How does a binder grip a surface where apolar side chains sit beside exposed backbone and charges of both signs? That is the problem posed by this strand-and-loop site on the bacterial sulfur carrier protein ThiS.

The target sequence is: MNVVINQAPHDLPDGATVADAIARIAARPPFAVAVNTTFVPRTRHAVHTLHDGDRVEIIAPVTGG

The starting minibinder, 89 residues long, is: MSREEKIKLIKEFLKRLIKEFGRKTKGKPVSETLIKLFRKKVDEILKNADKFNLEKAEKNLELMPDPKDESPDFDLLELIVILKVGLEQ

Structure prediction before any mutation:
């Protein structure tokens, strides 16, 4: 499936979670996430399933862009 | 609601949020970079108050986990995200 992570397109396996998106861009803790303008608390990153066309924003103190 | 009334409600929300964060993180180091980002986002919200969805931000704040046993940088980053998405509608 195709998602947008920090304004860049990525292809993730079907059934991927927010945790998988974090790993895809190699974000290091601490970070915080929203999907489609909805806040996803850190306790739900591993269970929040992504869908095709989702827009994921991952905020960290030092993001490579 | 008038713009002035909305700004007052937003300021009250931000004051409550800052007080609760400060009480829970007292004595723990917090990243200066994140404090600057948070302050910048607050200033942006006050300048663009008509675009800020306060109801959405309040609902998102209820989703935040208990900050116990973790770095306060996690909480501050989640607050920054909550404020950011409140502006994006």
């Amino acid at each position: 499936m195709n998602v947008v992570i920090n304004q860049a397109p990525h292809d993730l396996p079907d059934g991927a979670t927010v945790a998988d998106a974090i790993a895809r861009i190699a974000a290091r803790p601490p970070f915080a996430v929203a999907v489609n303008t909805t806040f996803v608390p850190r306790t739900r990153h591993a269970v929040h399933t992504l869908h095709d066309g989702d827009r994921v924003e991952i905020i960290a103190p030092v993001t490579g862009g | 609601m008038s713009r002035e009334e909305k700004i007052k409600l937003i300021k009250e929300f931000l004051k409550r949020l800052i007080k609760e964060f400060g009480r829970k993180t007292k004595g723990k180091p917090v990243s200066e970079t994140l404090i600057k980002l948070f302050r910048k986002k607050v200033d942006e919200i006050l300048k663009n108050a008509d675009k800020f969805n306060l109801e959405k931000a309040e609902k998102n704040l209820e989703l935040m986990p208990d900050p116990k046993d973790e770095s306060p940088d996690f909480d501050l980053l989640e607050l920054i995200v909550i404020l950011k998405v409140g502006l994006e509608q």

All interfaces here are modelled, and their effects on binding are computed rather than measured. Each step swaps binder residues in the baseline, the best design so far; the partners they touch belong to the target.

## Step 1: P65S/V81Y

The binder's loop residue P65 rests against target R42 and T43, while V81, on helix 4, covers A32, A34 and I59. P65S/V81Y brings a large predicted loss. S65 only grazes P41 and T43; Y81 hydrogen-bonds to E57 but leaves A32. Tyrosine may be too bulky here, though either swap could be responsible.

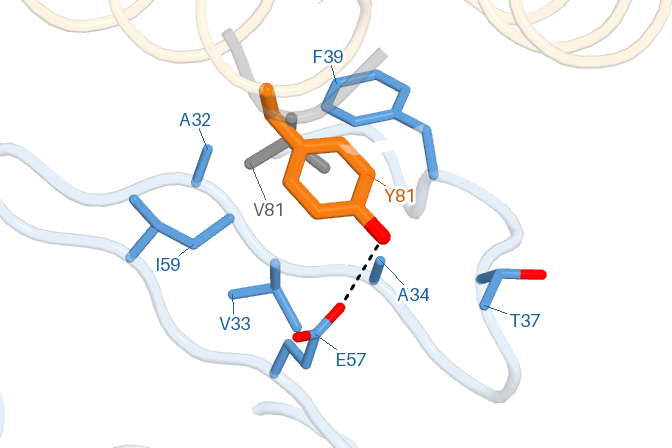
V81Y near target A32, A34, E57 and I59, with the old side chain gray, the new one orange and the target blue. These views use one predicted model apiece and draw its polar contacts as dashes; the description keeps to bonds found in a majority of the models.

## Step 2: P65I/L77F/I82M

P65I/L77F/I82M changes the same proline and two helix 4 residues: L77, touching P30, F31 and I59 through P61, and I82, touching F39. The design scores far below the baseline. The model finds no reliable placement for it, so contacts cannot explain the loss.

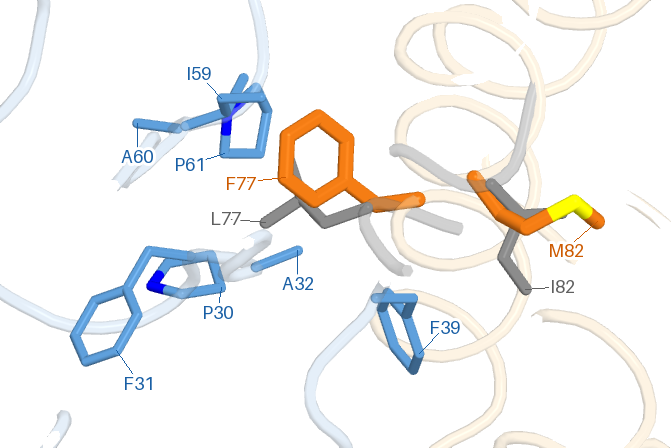
L77F/I82M near target P30, F31, F39, I59 and P61.

## Step 3: F74Q

F74Q replaces a helix 4 ring that lies against P29, P30 and R42. Predicted binding is improved, making this the baseline. Q74 keeps the P30 contact and hydrogen-bonds to the backbone of F31. The amide probably helps by satisfying a polar group that phenylalanine cannot pair with.

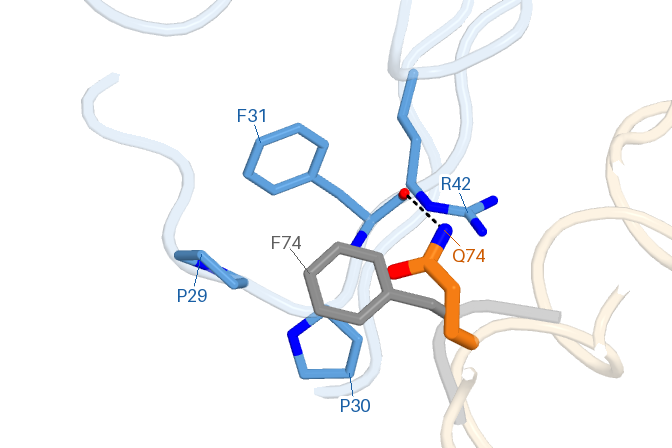
F74Q beside target P29, P30, F31 and R42.

## Step 4: N60T/L77M/I82W

N60, on helix 3, hydrogen-bonds to the backbone of T37 and F39; L77 lies by P30 and P61, and I82 by F39. With N60T/L77M/I82W, predicted binding is sharply reduced. The binder shifts and T60 has no lasting contact, although M77 and W82 keep their partners. Lost backbone bonds and tryptophan's bulk are both plausible causes.

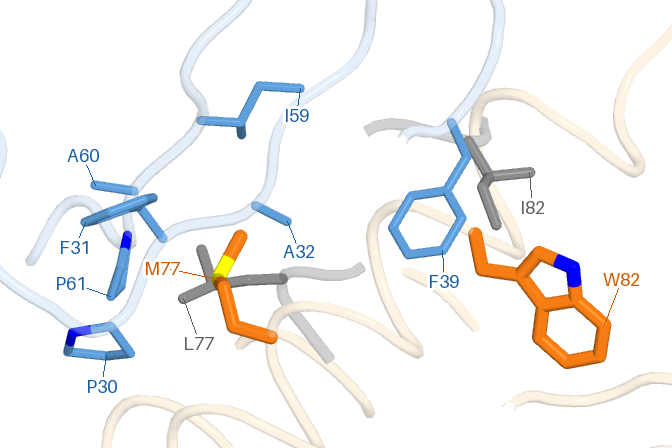
L77M/I82W near target P30, F31, F39 and P61.

## Step 5: K56Q/Q74Y/I82V

K56, on helix 3, touches T37 and hydrogen-bonds to T38. K56Q/Q74Y/I82V replaces it along with Q74, bonded to F31, and I82, beside F39. The result is a predicted loss. Q56 bonds to the T37 backbone and V82 still reaches F39. Y74 touches P30 and R42 without the F31 bond, which may account for part of the cost.

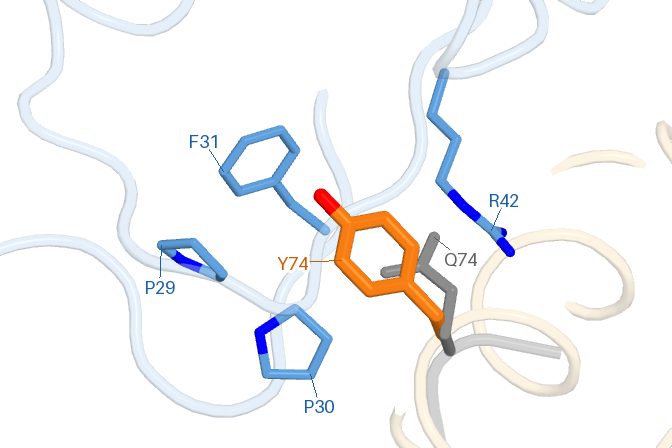
Q74Y beside target P30, F31 and R42.

## Step 6: K56N/E70D

K56N/E70D shortens the lysine facing T37 and T38, and a loop glutamate with no stable partner. Predicted binding is essentially unchanged, and the baseline stays. N56 hydrogen-bonds to T37 and its backbone, perhaps offsetting the lost T38 bond, while D70 remains unengaged.

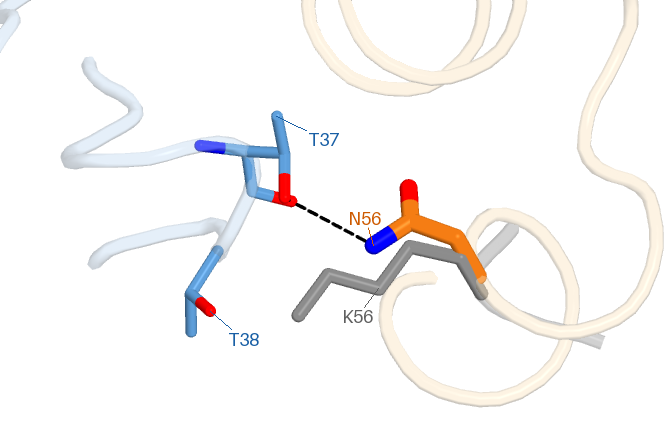
K56N beside target T37 and T38.

## Step 7: V81N

V81 now sits among A32, F39 and I59, and V81N makes it polar. This scores far below the baseline. N81 bonds to the V33 backbone but loses F39, and binder K56 and N60 give up bonds to T38 and T37. Burying an amide among apolar groups probably costs more than the new bond repays.

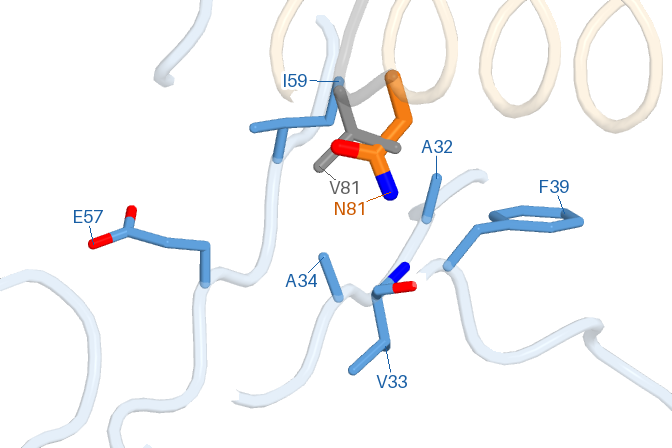
V81N among target A32, V33, F39 and I59.

## Step 8: V81M/I82L

V81M/I82L keeps both positions apolar while reshaping neighbors that each touch F39. A large predicted loss follows. M81 spreads over A32 through A34, E57 and I59, but neither new residue holds F39. Leaving that ring less covered may be the problem, though the swaps are not separated.

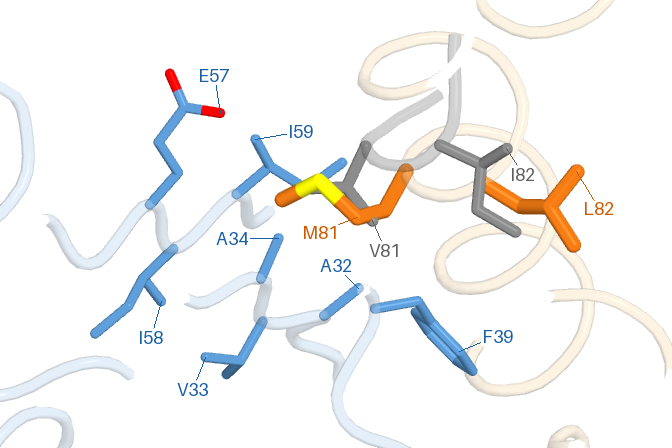
V81M/I82L near target A32, A34, F39 and I59.

## Step 9: K56R/P67D/V81I

K56R/P67D/V81I alters the lysine at T37 and T38, a loop proline without a lasting contact, and the valine over A32, F39 and I59. The design scores above the baseline, and all three swaps carry forward. R56 hydrogen-bonds to T37, D67 forms a salt bridge with R42, and I81 adds V33, A34 and E57 while retaining F39. Fuller packing and charge pairing could both contribute.

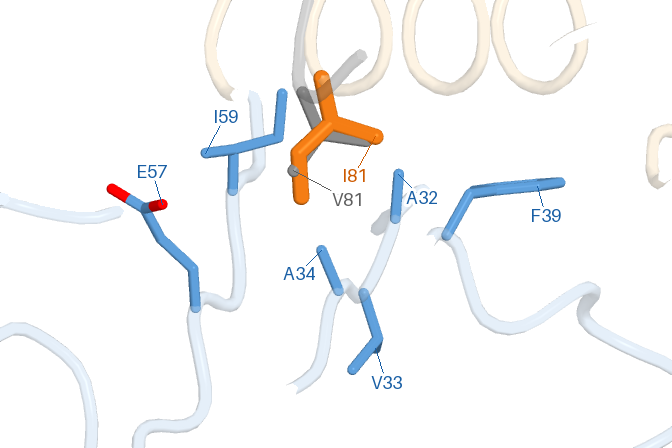
V81I among target A32, V33, A34, F39, E57 and I59.

## Step 10: L77Y

L77Y puts an aromatic ring where leucine meets P30 through A32, I59 and A60. Predicted binding is reduced. Y77 reaches P61 but leaves F31 and A32, and binder L34 loses its own P61 contact. The rigid ring seems to fit less well than an aliphatic chain.

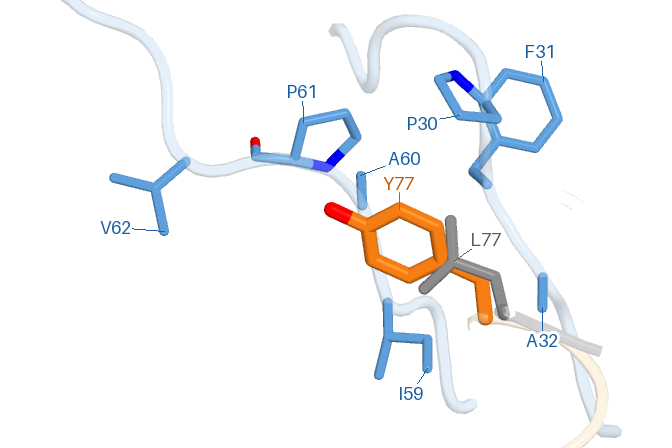
L77Y near target P30, F31, A32 and P61.

## Step 11: E88Q

Binder loop residue E88 lies close to the similarly charged target E57, and E88Q removes its charge. The design scores level with the baseline and is not kept. Q88 hydrogen-bonds to E57, but water may already screen the repulsion, leaving little to gain.

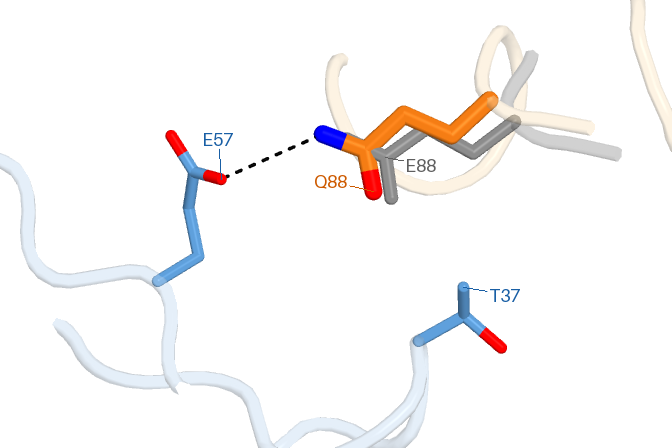
E88Q near target T37 and E57.

## Step 12: R56S/D67Q

R56S/D67Q replaces the arginine bonded to T37 and the aspartate paired with R42. The outcome is a predicted loss. S56 hardly reaches T37, Q67 has no stable partner, and binder E78 also loses its salt bridge to R42. Shorter reach, lost charge or both may be responsible.

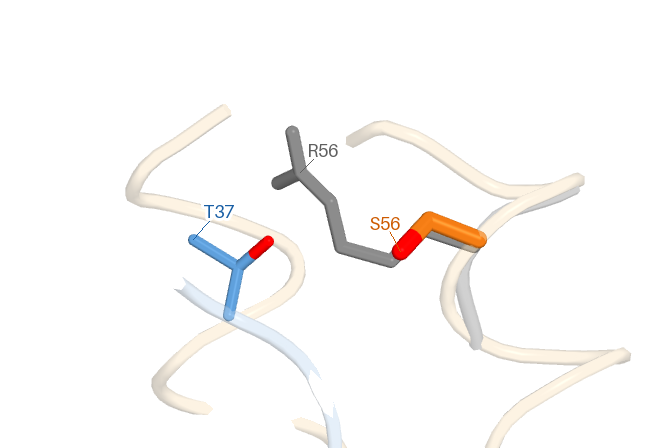
R56S beside target T37.

## Step 13: E70Q/I81M

In this baseline E70 forms a salt bridge with R42, and I81 covers the strands and F39. E70Q/I81M leaves predicted binding about unchanged, so neither is adopted. Q70 hydrogen-bonds to R42, and M81 trades F39 for I58. Methionine appears tolerable here, which points toward I82L in step 8, although the backgrounds differ.

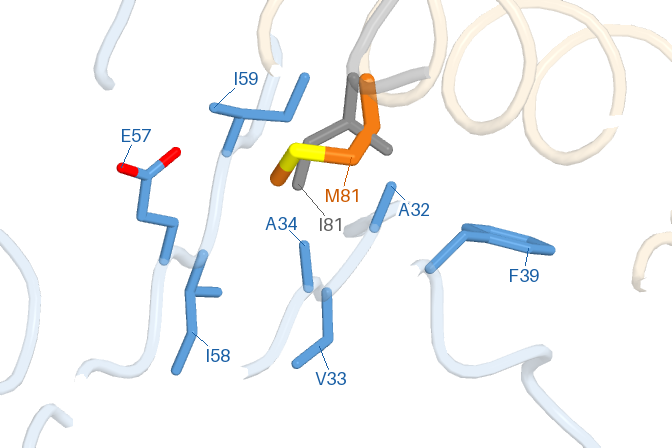
I81M among target A32, A34, F39, I58 and I59.

## Step 14: L34I/V85I

Binder L34, on helix 2, touches P61, and V85, on helix 4, touches T37. L34I/V85I gives no clear predicted change, and the baseline stands. I34 keeps P61, while I85 adds A34, T38 and F39. Those additions may be cancelled as binder R56 loses its T37 hydrogen bond and E78 its R42 salt bridge.

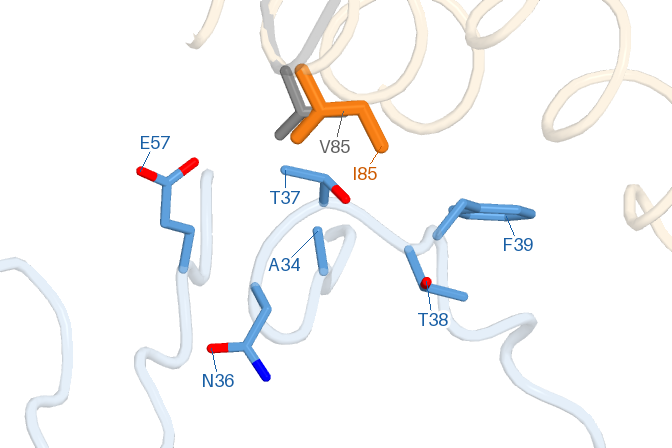
V85I near target A34, T37, T38 and F39.

## Step 15: V85Y

V85Y turns the same valine beside T37 into an aromatic residue. Predicted binding is greatly reduced. Y85 touches A34 and T37 and hydrogen-bonds to E57, while binder R56 loses its T37 bond. That bond also disappears in step 14 without a net penalty, so the ring's bulk is the likelier cause.

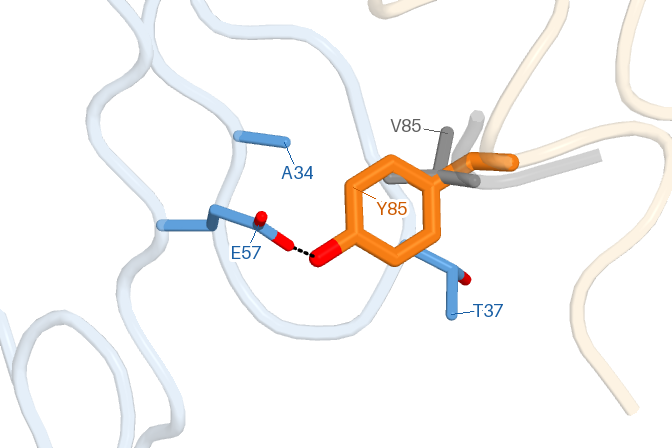
V85Y near target A34, T37 and E57.

## Step 16: L37M/L77M

Binder L37, on helix 2, makes no persistent contact, while L77 meets P30 through A32, I59 and A60. L37M/L77M yields a predicted gain and becomes the baseline. Both methionines reach P61, with M77 giving up A32, and binder E78 gains a bond to the R42 backbone. Flexible chains may wrap the proline better, but neither swap can be credited alone.

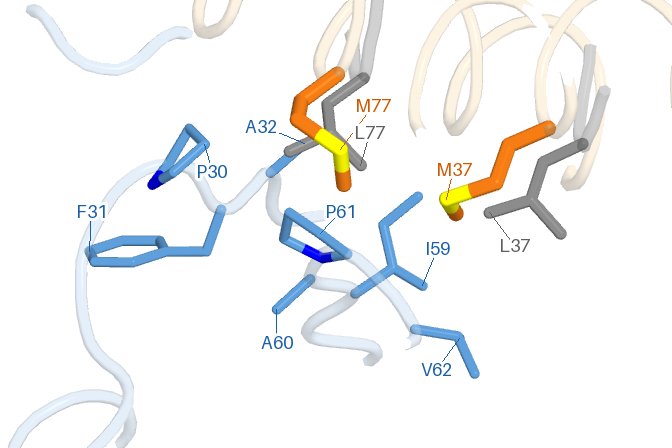
L37M/L77M near target P30, F31, I59, A60 and P61.

## Step 17: I82T

I82T puts a smaller, polar residue in place of the isoleucine against F39. It scores below the baseline. T82 still touches the ring, but its shorter, hydroxyl-bearing side chain probably provides poorer apolar cover.

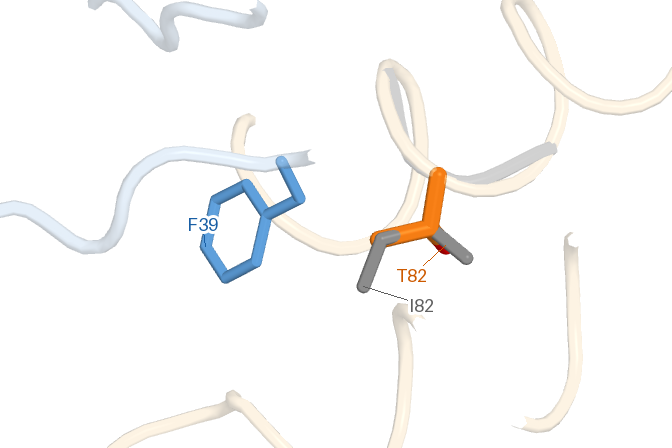
I82T beside target F39.

## What this target wants

The best design comes from step 16, carries L37M/K56R/P67D/F74Q/L77M/V81I, and scores far above the start with a confidently modelled interface.

Its sequence is: MSREEKIKLIKEFLKRLIKEFGRKTKGKPVSETLIKMFRKKVDEILKNADKFNLERAEKNLELMPDDKDESPDQDLMELIIILKVGLEQ

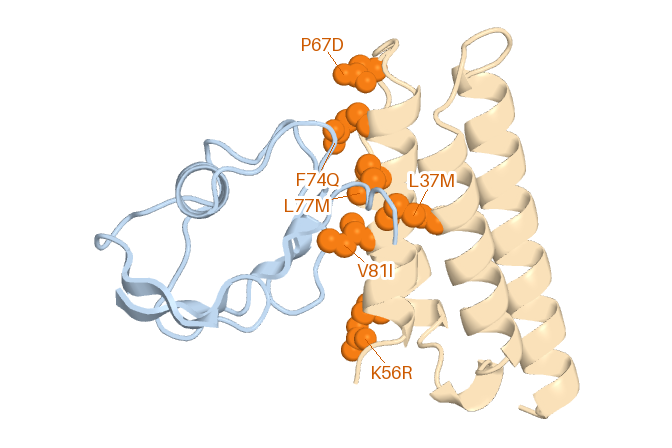
The final complex, with the target pale blue, the binder pale orange and side chains changed from the start as orange spheres.

The predictions favor an aliphatic core on binder helix 4: isoleucine or possibly methionine at 81 over the target's strands, isoleucine at 82 against F39, and valine or isoleucine at 85. Methionines at 37 and 77 are favored as a pair around target P61.

Around that core, the favored design matches polar groups: binder Q74 to the F31 backbone, N60 to the T37 and F39 backbone, R56 to T37, D67 to R42, and K84 to E57. Of these, only Q74 has its benefit isolated by a single swap.

The predictions disfavor tyrosine at 77 or 85, probably large rings at 81 and 82 too, and polar residues at 81 or 82. A new hydrogen bond does not appear to make up for a poor fit in the core.